Student: How does a binder grip a site where acidic side chains and exposed loop backbone lie beside a hydrophobic helical surface? The target is a phage terminase small subunit-related protein from Bacillaceae, possibly a single domain of it.

Target: MDDTKELDIEDYKQLKTTDIAKNLDIAESTVRKYAQVLEKQGYQFRKDPTLGRIYTSFDELAVNELIKRCQNRIRYGG

Starting nanobody: QVQLQESGGGSVQAGGSLTLSCAASGYLIVLFSNGWFRQAPGKENEGVAAIRPFSGSTTYADSVKGRFTISRDNAKDTVYLRMNSLKPEDTAIYYCASRNYGSGGRASYKYWGQGTQVTVSS

Predicted starting complex, target first:
Amino acid sequence: MDDTKELDIEDYKQLKTTDIAKNLDIAESTVRKYAQVLEKQGYQFRKDPTLGRIYTSFDELAVNELIKRCQNRIRYGG
Amino acid sequence: QVQLQESGGGSVQAGGSLTLSCAASGYLIVLFSNGWFRQAPGKENEGVAAIRPFSGSTTYADSVKGRFTISRDNAKDTVYLRMNSLKPEDTAIYYCASRNYGSGGRASYKYWGQGTQVTVSS
């Protein structure tokens, strides 16, 4: 059983923080905040010693999913 | 803190059906590959089925293709294994497992449940 090929990070477009912020219509600081939340859940980002997190389009999907869940949780819990 | 808890195991006669559930907490299952593994007495742990993040693409071991179906409910953070046409050879402890993903990449399943016994009698 091989479930890794669709998810090979080499197949995903590299993005900057500004790209994700623009694509998701959020501030760059909000991208970084959600990245930290994802890391607390065991999600791992590629990191550069100088540049910090290196994002891909897969990571953008993960940030967007977290946004959806936070919005839904607020609506249900409110 | 990621936690996985299996349920739905039990005893069934050959040809029967069971559905296993895996309740996840501490992470969003849609972001990870989630799978089912099994270990029969005296045998190595083997992968049974997996479901990929987001797309929900599935893979199966050859021994279960056409009989087992993996699925997930992202709202409940629960993964399922529907097992039909069960055979005595399917007797094993079944484990739910999760592989965390991200641009940093992970190759192995890191999070495991405690297991649920499935026994198929002839």

Tutor: It has to cover nonpolar surface while finding partners for the polar groups it buries. Every structure and outcome here is predicted, and none comes from measurement. Numbering runs sequentially along each chain, not by an antibody scheme, and residues are the binder's unless assigned to the target. Each mutant is compared with the parent sequence, meaning the best design so far.

Student: T59 in CDR2 grazes target M1, D2 and D3, and Y109 in CDR3 hydrogen-bonds to that same aspartate. How should the T59S, Y109K mutant rank against the parent sequence?

Tutor: Below it in predicted binding. No reliable pose emerges, so new contacts are unknown. Losing the tyrosine's hydrogen bond may contribute, but the two replacements cannot be separated.

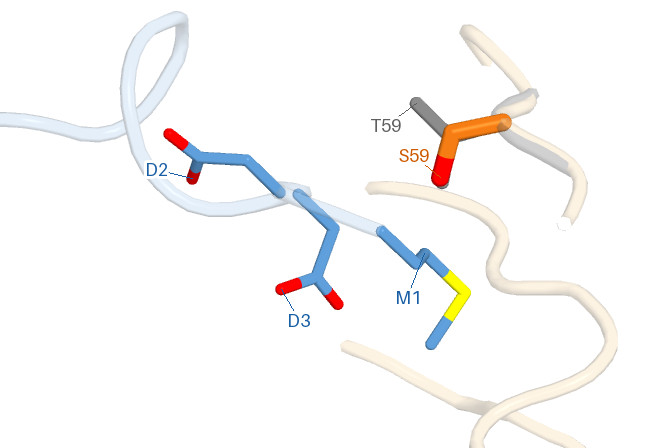
T59S is overlaid on the earlier pose near target M1, D2 and D3, with the old side chain gray, the new one orange and target residues blue. These views use one predicted model apiece and draw its polar contacts as dashes; the description keeps to bonds found in a majority of the models.

Student: F54 in CDR2 rests against target F58, L61, A62 and E65. Is F54R a help, a hindrance, or neither?

Tutor: Neither, by prediction, so F54 stays. Arginine still contacts target F58 and L61 and forms salt bridges with target D8 and D11. Those charge pairs, with a few contacts gained elsewhere, may offset the reduced packing.

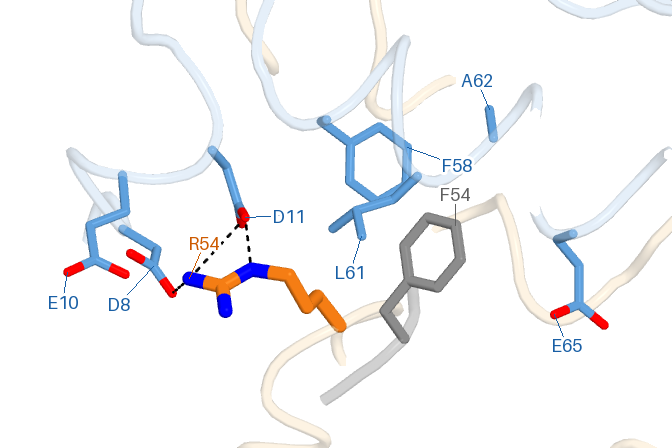
F54R is shown with target D8, D11, F58, L61, A62 and E65.

Student: F32 in CDR1 lies against target G42 and Y43. F32M: keep or toss?

Tutor: Either; predicted binding is about the same, and F32 remains. Methionine makes no lasting target contact, which suggests that the ring's packing contributes little.

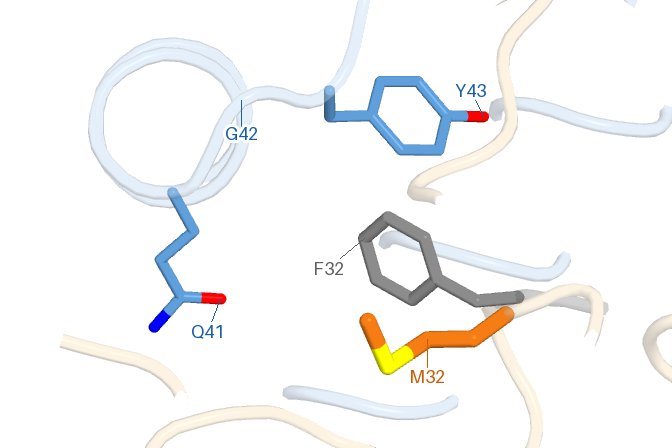
F32M is shown beside target Q41, G42 and Y43.

Student: G102 in CDR3 only brushes target Y43, Q44, F58 and D59. Does G102K tighten or loosen the modelled complex?

Tutor: It tightens the modelled complex, and K102 joins the parent sequence. The lysine merely grazes target L7. Elsewhere, L31, R52 and A61 gain contacts with target Y43, K5 and M1 respectively, while S103 and G104 lose hydrogen bonds. Replacing a flexible glycine may reshape the loop, since the lysine's own contact explains little.

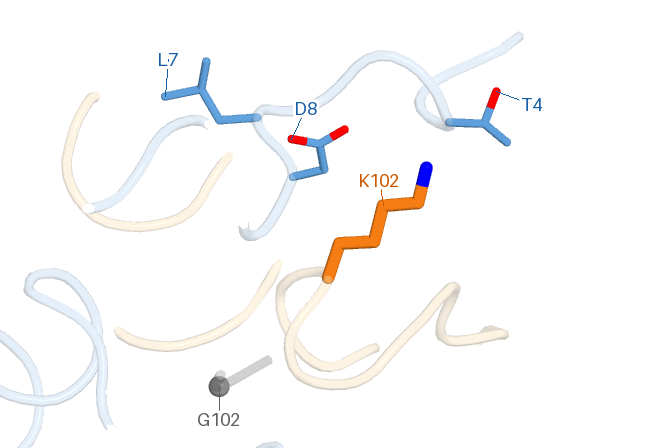
G102K is shown near target T4, L7 and D8, with the old binder overlaid on the new pose.

Student: In CDR1, G26 skims target Q41, and L31 sits against target Y43, A62 and E65. Where does G26Q with L31V rank?

Tutor: Above the parent sequence in predicted binding, so both carry forward. Q26 still only skims target Q41, while V31 keeps target Y43 and A62. V2 and L28 gain packing against target Q41 and L66 respectively, and Y111 gains a hydrogen bond to the target G42 backbone. A smaller residue at 31 might let its neighbours settle closer, though either replacement could be responsible.

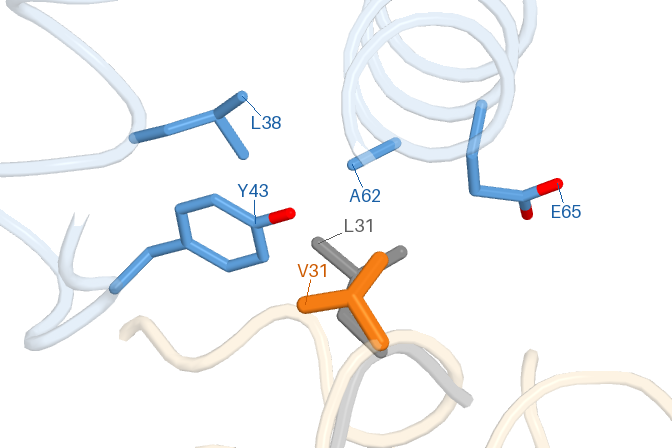
L31V is shown among target L38, Y43, A62 and E65.

Student: R99 in CDR3 forms a salt bridge with target D3 and hydrogen-bonds to its backbone. What is your verdict on R99N?

Tutor: A large hindrance to predicted binding. Asparagine holds no stable contact, and V2, N100 and Y101 lose contacts too. It is probably too short, as well as uncharged, to take over arginine's role.

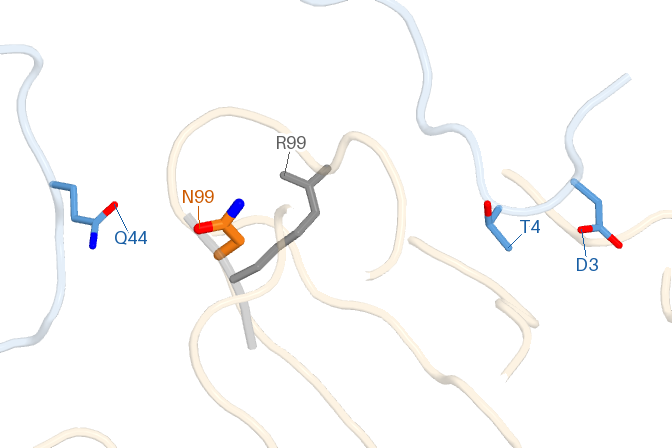
R99N is shown with target D3, T4 and Q44.

Student: V31 touches target Y43 and A62, and Y101 in CDR3 nestles against target L7, D8, Y12 and F58. V31F with Y101P: keep or toss?

Tutor: Toss; predicted binding worsens greatly, with no dependable pose. Phenylalanine may crowd a spot that accommodates leucine or valine, while proline removes an aromatic ring and constrains the backbone. Either could do the damage.

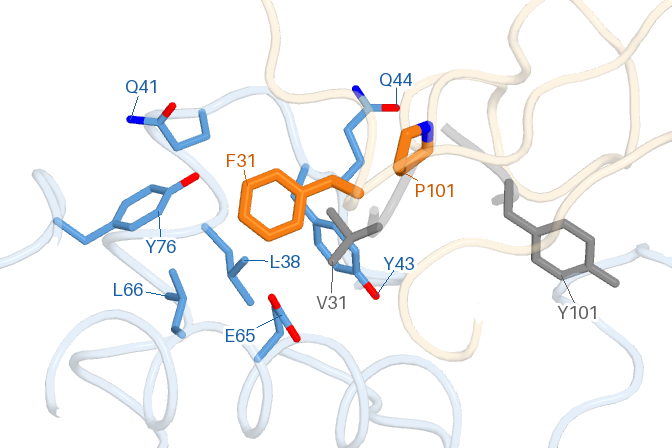
V31F and Y101P are shown with target residues including L38, Y43, Q44, E65 and L66.

Student: Y27 in CDR1 now hardly reaches target Q41, and P53 in CDR2 contacts target L7 and F58. Does Y27G with P53A tighten or loosen the complex?

Tutor: It tightens the computed complex, and both enter the parent sequence. G27 remains marginal, A53 keeps target F58, and V2 trades packing against target Q41 for a backbone-to-backbone hydrogen bond. Less bulk or more flexibility may improve the fit, but neither replacement is tested alone.

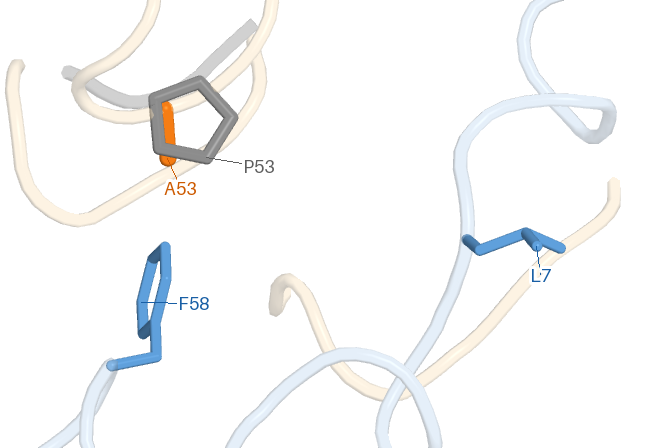
P53A is shown beside target L7 and F58.

Student: F32 still lies against target G42 and Y43, while Y109 both touches and hydrogen-bonds to target D3. How does F32Q with Y109R rank?

Tutor: Far below the parent sequence in predicted binding, and without a trustworthy pose. The earlier tolerance of methionine at 32 casts suspicion on Y109R, but polar glutamine could carry its own cost.

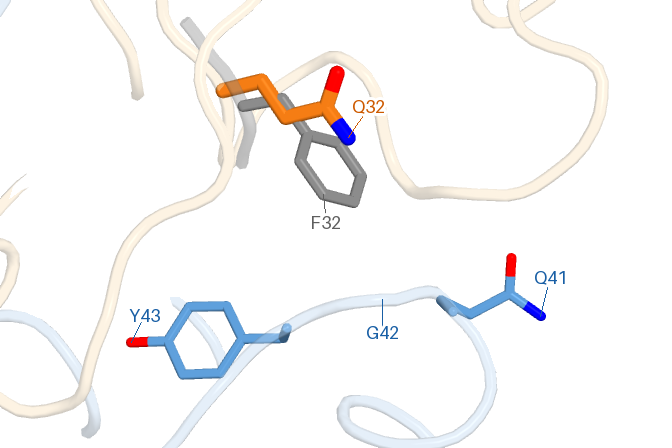
F32Q is shown beside target Q41, G42 and Y43.

Student: A53 touches target F58, and K102 now leans on target I9. Is A53L with K102G a help, a hindrance, or neither?

Tutor: A severe hindrance, according to the prediction. The pose is too uncertain to read contacts from. K102G reverses an earlier gain, and leucine may also be too bulky at 53.

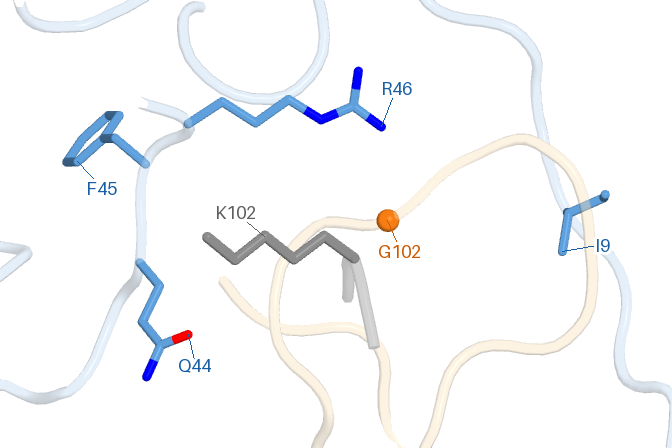
K102G is shown with target I9, Q44, F45 and R46.

Student: L28 in CDR1 packs against target E65, L66 and R69, and its backbone bonds to target Q41. A53 has its contact with target F58. L28S with A53L: keep or toss?

Tutor: Toss; expected binding falls sharply. S28 keeps the backbone bond and hydrogen-bonds to target R69, but the packing disappears, and L53 finds no steady contact. The binder shifts, losing the salt bridge between R99 and target D3. Lost hydrophobic cover at 28 and crowding at 53 are both plausible causes.

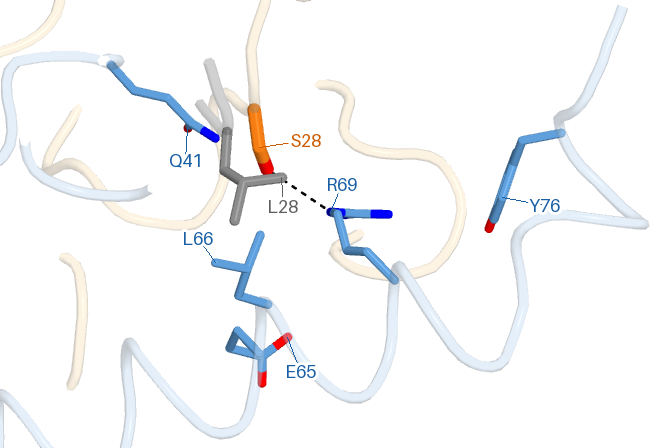
L28S is shown with target Q41, E65, L66, R69 and Y76.

Student: G27 brushes target Q41, while Y111 in CDR3 covers target G42 and hydrogen-bonds to its backbone. Does G27A with Y111R tighten or loosen the complex?

Tutor: It loosens the modelled complex. A27 gains packing against target Q41, but R111 has no persistent contact. Losing the tyrosine's hold on the target loop is a likely cause, though alanine could also restrict CDR1.

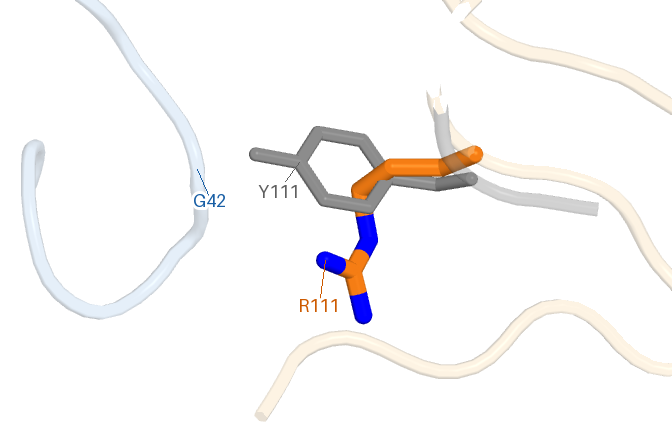
Y111R is shown next to target G42.

Student: Y109 has its packing and hydrogen bond with target D3. How does Y109I alone rank?

Tutor: Far below the parent sequence in predicted binding. Isoleucine contacts target Q44 instead, and the binder moves. A50's packing and R99's salt bridge with target D3 vanish, as does Y101's bond to target T56. The tyrosine seems to help hold several residues around that aspartate.

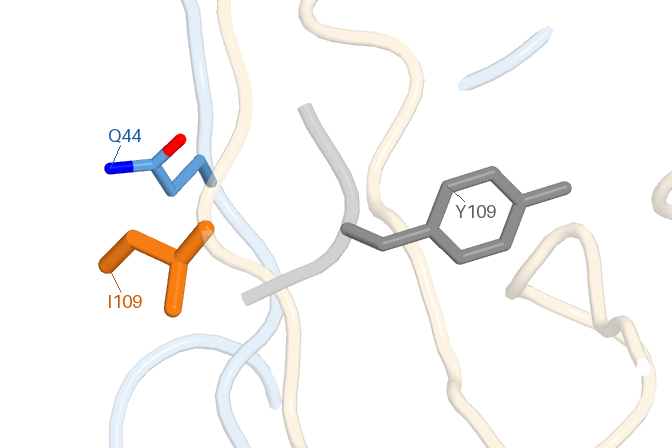
Y109I is shown near target Q44, with the old binder overlaid on the new pose.

Student: N100 in CDR3 hydrogen-bonds to the backbone of target G42 and Q44 and fits against target Y43 and Q44. Your verdict on N100R?

Tutor: A major predicted hindrance. Arginine makes only a hydrogen bond to target Q44, the pose changes, and Y101 loses its bond to target D59. A compact amide probably matches this stretch of backbone in a way that a long, charged side chain cannot.

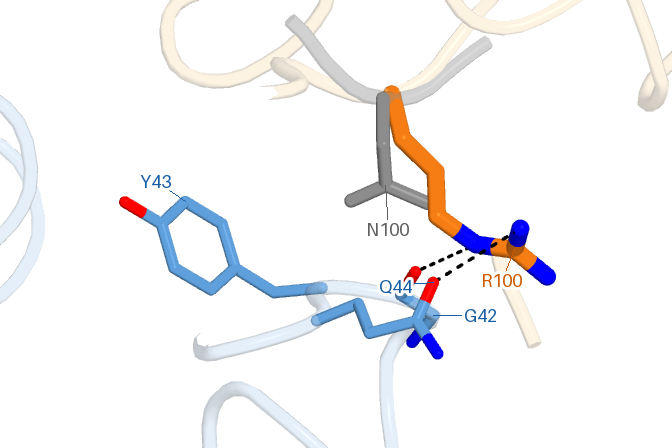
N100R is shown with target G42, Y43 and Q44.

Student: Next to N100 and its backbone bonds, Y101 now packs against target Y12 and F58 and hydrogen-bonds to target T56 and D59. N100T with Y101R: keep or toss?

Tutor: Toss; predicted binding worsens. T100 touches and bonds to target Q44 but lacks the backbone bonds. R101 keeps target F58 and forms a salt bridge with target D59, giving up target Y12 and T56. The new charge pair apparently cannot repay the combined losses.

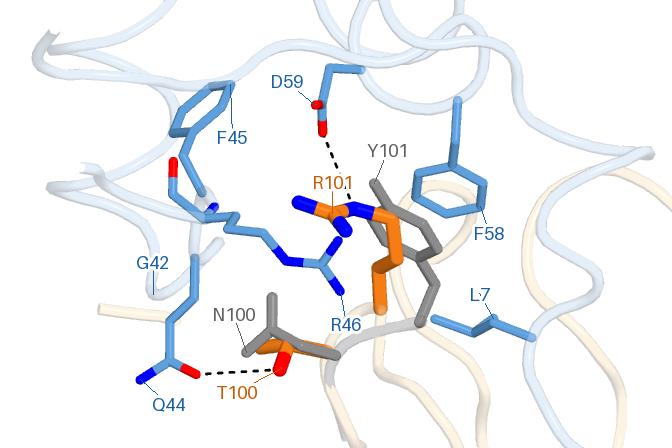
N100T and Y101R are shown with target residues including G42, Q44, F58 and D59.

Student: Returning to Y109 and its hold on target D3, does Y109N tighten or loosen the complex?

Tutor: It loosens the predicted complex. N109 touches target Q44 and bonds to it through its own backbone, while A50 loses target D3. Polarity alone seems insufficient without tyrosine's reach and ring.

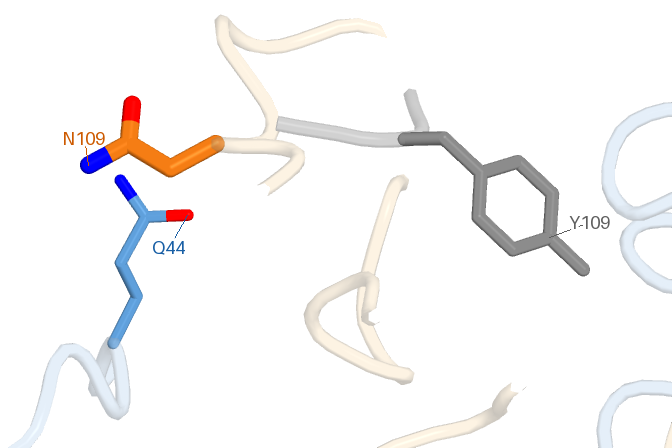
Y109N is shown near target Q44, with the old binder overlaid on the new pose.

Student: R52 in CDR2 rests on target E6, and G105 in CDR3 grazes target T4. How does R52N with G105H rank?

Tutor: About level with the parent sequence in predicted binding, so neither is adopted. N52 only brushes target E6, and H105 target D3. A50's packing and R99's salt bridge with target D3 are lost, along with Y101's bond to target D59. The contacts do not explain why this costs so little.

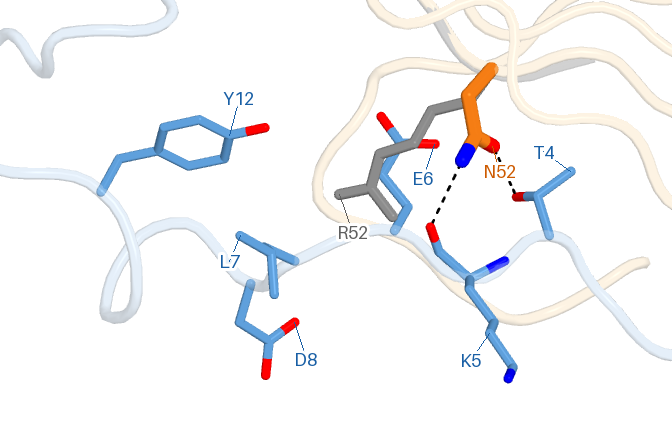
R52N is shown with target residues including T4, K5, E6 and L7.

Student: Which design is best overall?

Tutor: The one carrying G26Q, Y27G, L31V, P53A and G102K. Its predicted binding is far better than the starting nanobody's, and its interface is modelled with confidence.

Final design: QVQLQESGGGSVQAGGSLTLSCAASQGLIVVFSNGWFRQAPGKENEGVAAIRAFSGSTTYADSVKGRFTISRDNAKDTVYLRMNSLKPEDTAIYYCASRNYKSGGRASYKYWGQGTQVTVSS

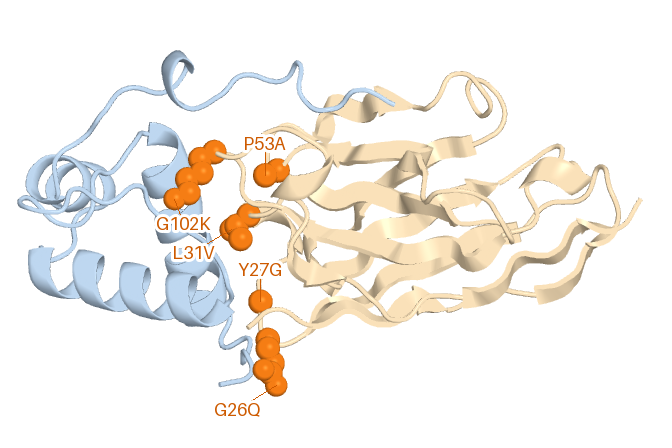
The final complex shows the target in pale blue and the binder in pale orange, with side chains that differ from the start as orange spheres.

Student: What does this target want from a binder?

Tutor: The predictions favor arginine at 99 and tyrosine at 109 around target D3, although one mutant loses the salt bridge without evident cost. Along the target loop from G42 to Q44, they favor partners for the backbone: a compact asparagine at 100 and, less certainly, tyrosine at 111. Lysine is preferred to glycine at 102, perhaps for loop shape.

Against the target helices, they favor leucine at 28, valine at 31, a small residue at 53, and tyrosine at 101 for both packing and hydrogen bonds. Those preferences, like Q26 and G27, rest on paired replacements and are less secure. Position 54 tolerates arginine, and 32 tolerates methionine.

The predictions argue against added bulk at 31 or 53, again on paired evidence, and against shortening R99, lengthening N100 or trading the CDR3 tyrosines for positive charges. Even beside acidic target residues, they favor side chains whose reach and shape fit the site.